# Mutating a nanobody against a response regulatory domain-containing protein

The target was a response regulatory domain-containing protein: MLKIFLVDDSGLVRRRLSALISALAGVVIVGESEEADTALACIHMTRADLVIVDPHLAGGNGMEIVESLARATPPVLTMVLTNHSGPAFRAACRRAGAGYFFDKTCEYELARDTIERLANGSTDKYAAEPTPCEPA

The starting nanobody, numbered sequentially rather than by an antibody scheme: QVQLVESGGGLVQAGGSLRLSCAASRSATSIFLIGWYRQAPGKQRELVADILRSGDAKYADSVKGRFTIARDNAKNTAYLQMNSLKPEDTAVYYCNAWVSSSSIEELWGQGTQVTVSS

The two are predicted to dock like this:
């Protein structure tokens, strides 16, 4: 069971992610958070294997989650899922330690496929580098 | 509204040193990545150095061992110490930062001319 924690301040986005993830075998959502302040403690308490995070959280400190998880012992794998998908921001997130990056307006299927591969024990990160998409 | 305030630069002889500064205009802004790019005449803008909030720094190969980037998180300021300057370091140096305030934004400074004479 791949244990997934969701961090996004949109209930609609979390509901969409939950529906998409629940259709996959071998995955379980172990928790959710709207706020960076409590997310790190909950992530560690639930022993999440993967954290799906939009760094654009209210309060302006969502990138601290990515940085903190990358420096944890052991490191916790993160997937950034956000509507800011330009090459510069993707590079900044990877520089901060993100394992994966997807645009939540057009790359939900790529994110799903990556989660499915992780649940099956695949870690092919080279295949997970998506092409930037145009804004809606 | 957050802006980057740049200082430093100017004309210096080969082998000399300069120090660039870059600060966010608001103290409540969180900077998770800050650094410098440079653009020489007729060339594309290239990364010189950047630094994470943690202090983890990355350098272009052409400046390793000569340039040092540092940051003071309390002051929201980064510094680029440029030693052993060469004429090929002549460029406009642009501060670049990824900041978090009410949203996550990429900011660019207006640029600082560095000229290294032989």
């Amino acid at each position: 069971m791949l244990k997934i924690f969701l961090v996004d301040d949109s209930g609609l986005v979390r509901r969409r992610l939950s529906a998409l993830i629940s259709a996959l075998a071998g995955v379980v959502i172990v928790g959710e958070s709207e706020e960076a302040d409590t997310a790190l403690a909950c992530i560690h308490m639930t022993r999440a294997d993967l954290v799906i995070v939009d760094p654009h959280l209210a309060g302006g400190n969502g990138m601290e989650i990515v940085e903190s998880l990358a420096r944890a012992t052991p490191p916790v794998l993160t997937m950034v899922l956000t509507n800011h998908s330009g090459p510069a921001f993707r590079a900044a997130c990877r520089r901060a330690g993100a394992g994966y990056f997807f645009d939540k307006t057009c790359e939900y299927e790529l994110a799903r496929d990556t989660i499915e591969r992780l649940a099956n024990g695949s870690t092919d990160k080279y295949a997970a580098e998506p092409t930037p998409c145009e804004p809606a | 509204q957050v802006q980057l305030v740049e200082s430093g630069g100017g004309l210096v002889q080969a082998g000399g040193s300069l120090r660039l500064s870059c600060a966010a205009s608001r103290s409540a802004t969180s900077i998770f990545l800050i650094g410098w790019y440079r653009q020489a005449p007729g060339k594309q803008r290239e990364l010189v150095a950047d630094i994470l909030r943690s202090g983890d720094a990355k350098y272009a190969d052409s400046v390793k061992g000569r340039f040092t980037i540092a940051r003071d998180n309390a002051k929201n300021t980064a510094y680029l110490q440029m030693n052993s300057l060469k004429p090929e370091d002549t460029a406009v140096y642009y501060c670049n930062a990824w900041v978090s305030s009410s949203s996550i934004e990429e900011l660019w400074g207006q640029g600082t001319q560095v000229t290294v004479s032989s």

Every structure and binding effect described here was computed, not measured.

Round 1. The nanobody received S30D in CDR1 and D50P, R53K and D56Q in CDR2. Its D50 and D56 had formed salt bridges with target R95, R53 had paired with target E67, and S30 had grazed target E64. Predicted affinity was far lower than for the starting design, which remained the reference, the best design so far. The variant had no reliable pose. Removing both acidic partners of target R95 may have hurt, as may a proline's constraint on the backbone.

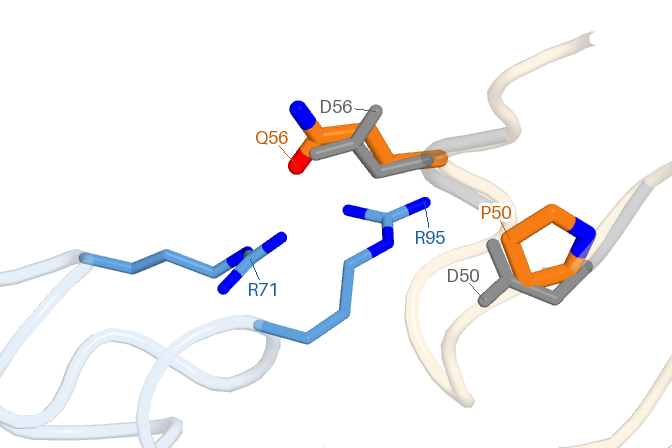
D56Q and D50P overlaid on the reference pose near target R71 and R95, with old side chains gray, new ones orange and target residues blue. Each close-up shows one of several predicted models, with close polar atoms joined by dashes; the text goes by what most predictions agree on, which may be fewer bonds.

Round 2. L52V, D56Y and K58D in CDR2 came with W98I in CDR3. The first three positions had all touched target R95, while W98 had rested against the target helix at A88, F89 and A92. With these mutations, the binder was expected to fall far short of the reference. It could not be placed confidently. Smaller side chains at 52 and 98 plausibly left that helix poorly covered, although the charge changes could also have mattered.

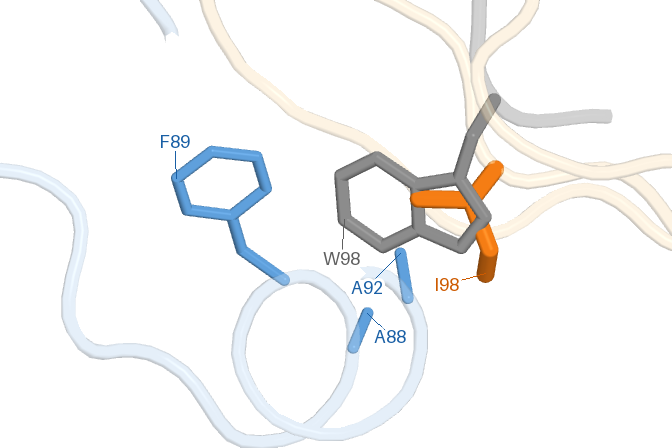
W98I beside target A88, F89 and A92.

Round 3. L33D altered a CDR1 leucine that lay against target A92 and R95, and S54M replaced a CDR2 serine hydrogen-bonded to target R71. In this variant, the binder's modelled hold was much weaker. No dependable contacts emerged. Putting a charge where leucine had packed seemed a likely cost, but the two effects could not be separated.

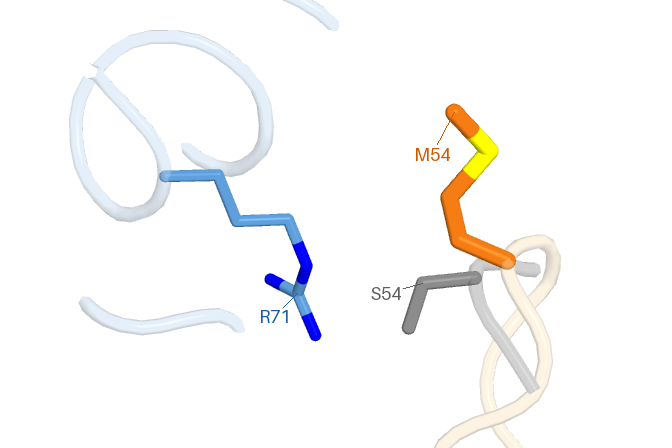
S54M overlaid on the reference pose beside target R71.

Round 4. S100N alone changed a CDR3 serine that hydrogen-bonded to the backbone of target G60. It was flagged as probably binding far more loosely than the reference, according to the prediction. The complex was too uncertain to interpret, though the larger amide may have fitted the target loop poorly in this background.

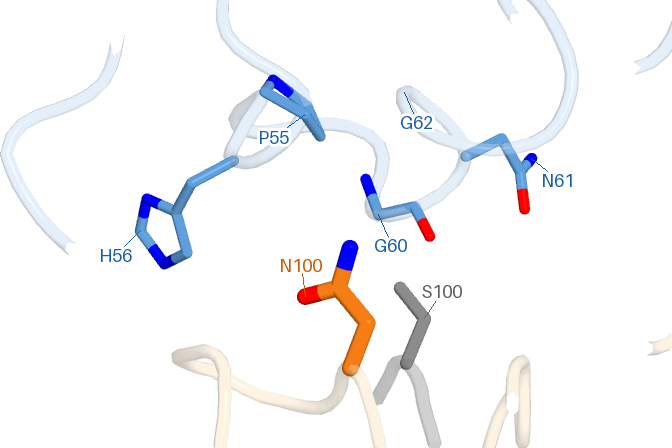
S100N with target P55, H56, G60, N61 and G62.

Round 5. F32Y added a hydroxyl to the CDR1 ring that leaned on target M63. Computed affinity dropped far below that of the reference. No convincing pose remained, perhaps because a polar tip suited this greasy contact badly.

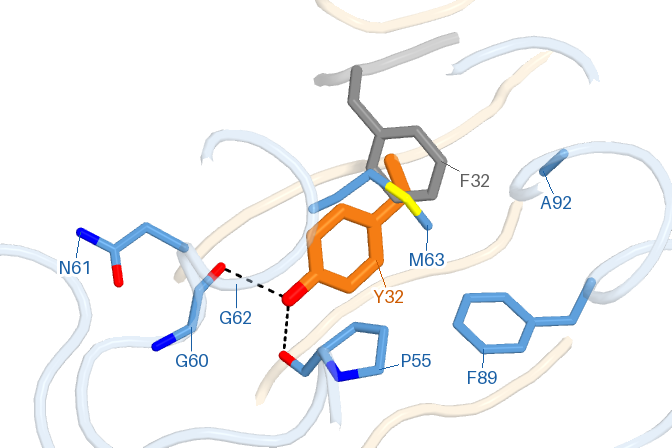
F32Y among target residues including M63, F89 and A92.

Round 6. D50P, A57P and K58E in CDR2 were combined with S101Q in CDR3. Binder D50 had paired with target R95, which A57 and K58 only brushed, and S101 had grazed target G60. As long as this set was included, the binder was predicted to underperform the reference badly. Its placement was uncertain. Two prolines could have distorted CDR2, on top of the loss of a salt bridge.

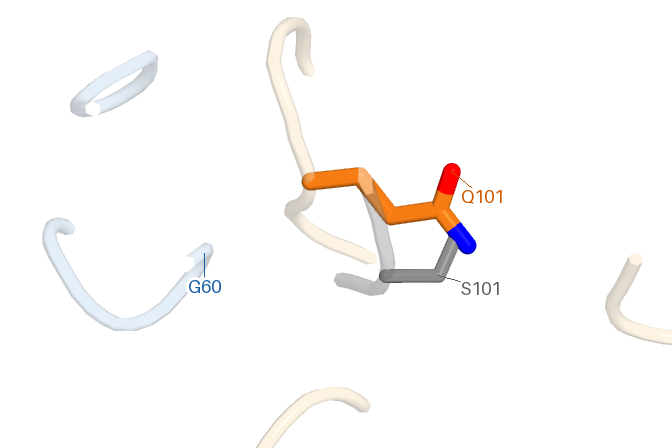
S101Q overlaid on the reference pose near target G60.

Round 7. R53Y replaced the CDR2 arginine that formed a salt bridge with target E67. The variant's predicted grip on the target was far weaker. No new contacts could be trusted, but tyrosine cannot supply a positive charge, so the lost pairing was a natural explanation.

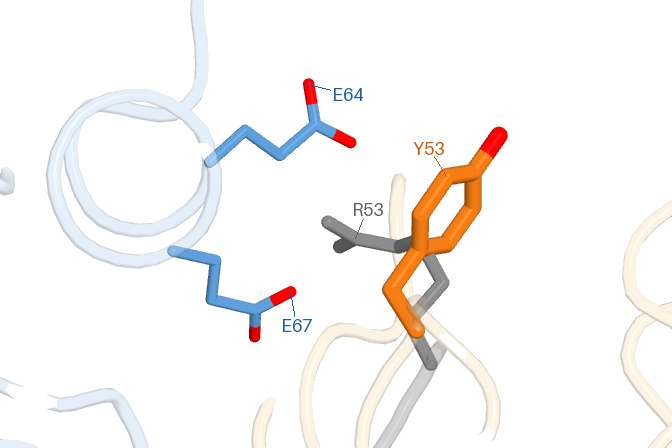
R53Y beside target E64 and E67.

Round 8. F32Y was paired with D56V. Binder F32 had touched target M63, while D56 had held target R95 through both a salt bridge and a backbone hydrogen bond. The calculation flagged the pair as probably much looser than the reference, with no settled binding mode. F32Y had been damaging alone, so the valine's own effect remained unknown.

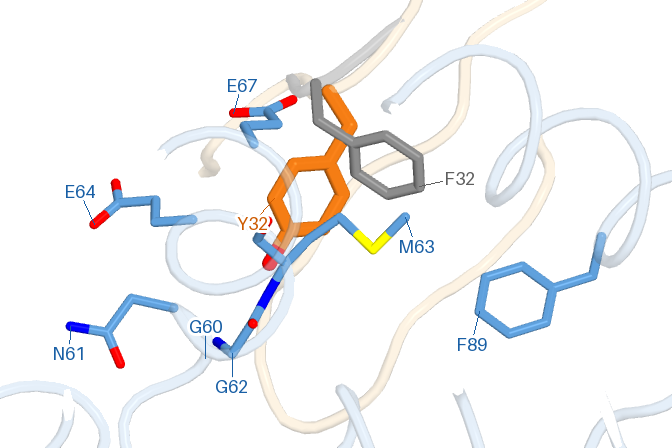
F32Y overlaid on the reference pose near target M63, E64, E67 and F89.

Round 9. F32Y and D50Y put tyrosines at the binder's contacts with target M63 and R95, respectively. Predicted affinity was far lower than the reference's. Again there was no trustworthy structure. A bulky ring at 50 may have crowded target R95, though F32Y could have accounted for the drop.

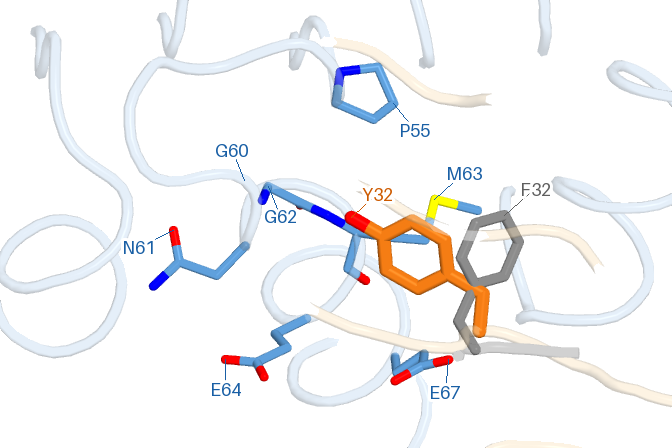
F32Y overlaid on the reference pose near target P55, N61, M63 and E67.

Round 10. D50N neutralized a partner of target R95, and S100F replaced the serine bonded to the backbone of target G60. With both included, the binder was expected to trail the reference by a wide margin. Its position was unresolved. Phenylalanine has no side-chain hydrogen bond donor to offer the target loop, which may have contributed.

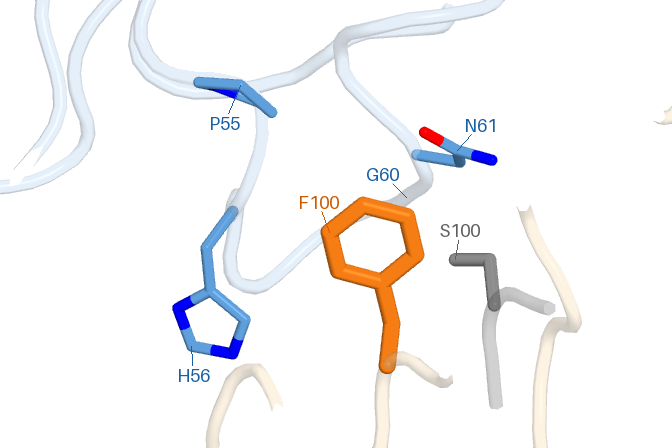
S100F with target P55, H56, G60 and N61.

Round 11. F32L, D50E, L52Q and I104N spanned all three CDRs. Binder F32 had met target M63, D50 and L52 had met target R95, and I104 had nestled against target P55, H56 and F89. In this variant, the computed hold was much weaker. No clear pose was found. Turning the hydrophobic residues at 52 and 104 polar was one plausible cause among several.

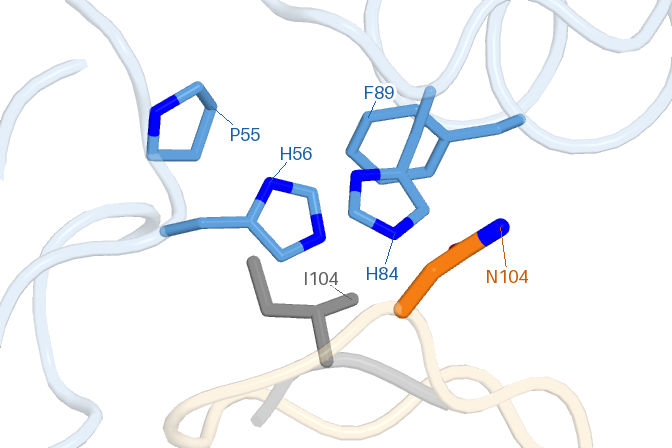
I104N overlaid on the reference pose beside target P55, H56, H84 and F89.

Round 12. D50S shortened the aspartate paired with target R95, and E105R reversed a CDR3 charge that had no steady target contact. The prediction flagged this pair as probably far tighter, and it became the reference. Binder S50 now engaged target R95 through hydrogen bonds, including a backbone one, and binder S100 gained packing against target M63. R105 still made no steady contact. A small hydroxyl may have suited target R95 better, with binder D56 available to balance its charge, but an indirect benefit from E105R was also possible.

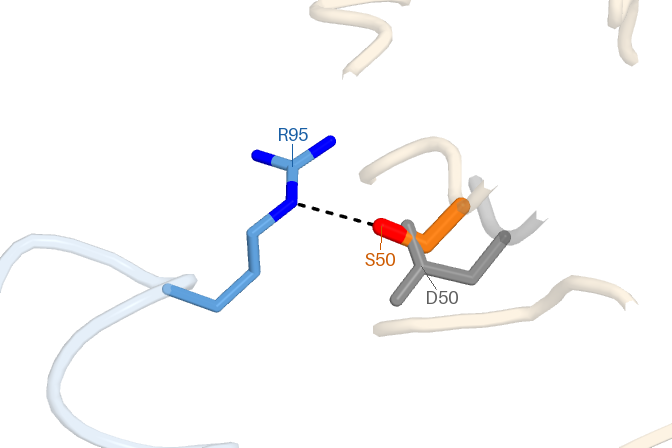
D50S beside target R95.

Round 13. A28S in CDR1 was added with S100N, S101T and S103R in CDR3. In the reference, S100 touched target M63 and hydrogen-bonded to its backbone, S101 skimmed the neighboring target loop, and A28 and S103 had no lasting contacts. Predicted affinity was higher, and all four were carried forward. Binder N100 packed against target N61 and M63, bonded backbone to backbone with N61, and hydrogen-bonded to the backbones of G62 and M63. The other new residues made little or no contact. At target E67, binder L52 gained packing and R53 and S54 gained backbone hydrogen bonds, while R53 lost its salt bridge. The amide's fit to the loop looked helpful, but given round 4, any benefit probably depended on the accompanying mutations or those from round 12.

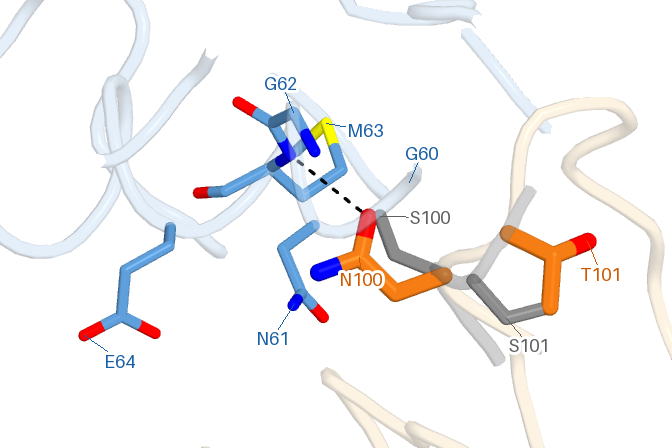
S100N and S101T along target G60, N61, G62, M63 and E64.

Round 14. S54L replaced a CDR2 serine that by now hydrogen-bonded to target E67 and R71. With leucine included, the nanobody was predicted to outbind the reference, and the mutation was kept. L54 packed against both residues and made backbone hydrogen bonds with them. Binder R53 regained its salt bridge to target E67 and reached target E64 and S68, while binder D56 lost a salt bridge to target R71. Glutamate and arginine have nonpolar stems, and covering these may have been worth more than the serine's hydroxyl.

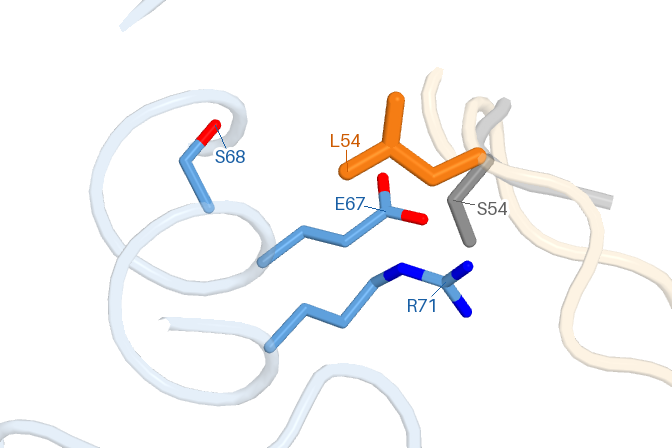
S54L beside target E67, S68 and R71.

Round 15. L54S restored serine where leucine had lain against target E67 and R71, and N100R replaced the asparagine bonded to target N61, G62 and M63. The variant's modelled hold was far weaker, so the reference stood. No reliable complex emerged. The reversion presumably gave up the previous gain, and arginine may have been too long to reproduce the bonds to the loop.

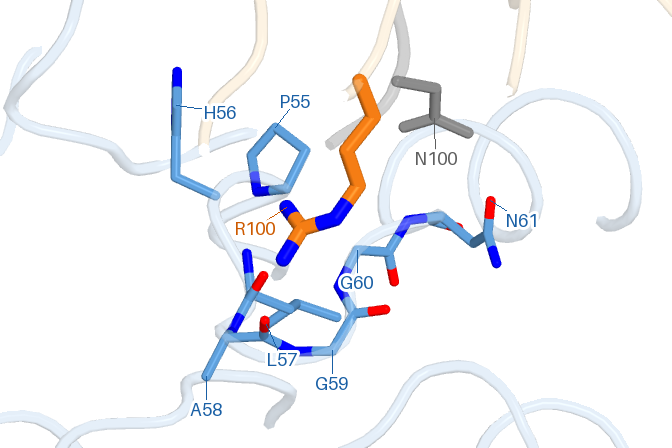
N100R overlaid on the reference pose along target P55 through N61.

The best design came from round 14 and carried A28S, D50S, S54L, S100N, S101T, S103R and E105R. It had a confidently modelled interface and was predicted to bind far better than the start.

Its sequence: QVQLVESGGGLVQAGGSLRLSCAASRSSTSIFLIGWYRQAPGKQRELVASILRLGDAKYADSVKGRFTIARDNAKNTAYLQMNSLKPEDTAVYYCNAWVNTSRIRELWGQGTQVTVSS

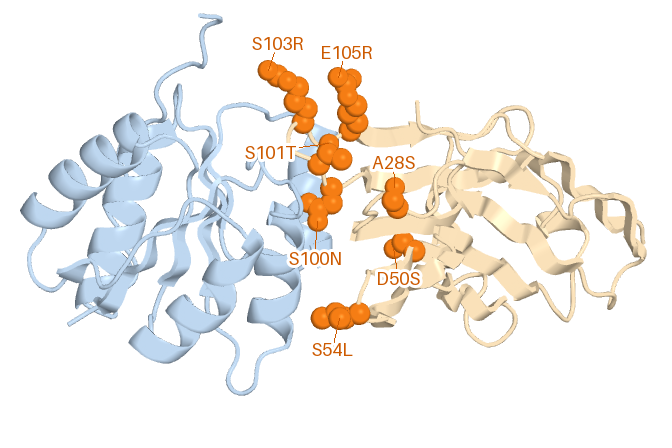
The final complex, with the target pale blue, the binder pale orange and side chains that differ from the start as orange spheres.

Overall, the predictions favored hydrophobic packing surrounded by well-placed polar contacts. Binder F32 covered target M63 and A92, L33 and L52 flanked target R95, W98 covered target A88, F89 and A92, and I104 met target P55, H56 and F89. Around target R95, the preferred design combined a small serine at 50 with aspartate at 56. Along the target helix bearing E67 and R71, single mutations supported a positive arginine at 53 and a nonpolar leucine at 54. Asparagine at 100 suited the target backbone from N61 to M63, but only in the company of other mutations.

The clearest things to avoid, by these predictions, were tyrosine at binder position 32 or 53 and S100N alone in the starting sequence. Prolines in CDR2, large residues at 100 and polar replacements at 33, 52 or 104 also appeared unfavorable, although each was tested only in combination.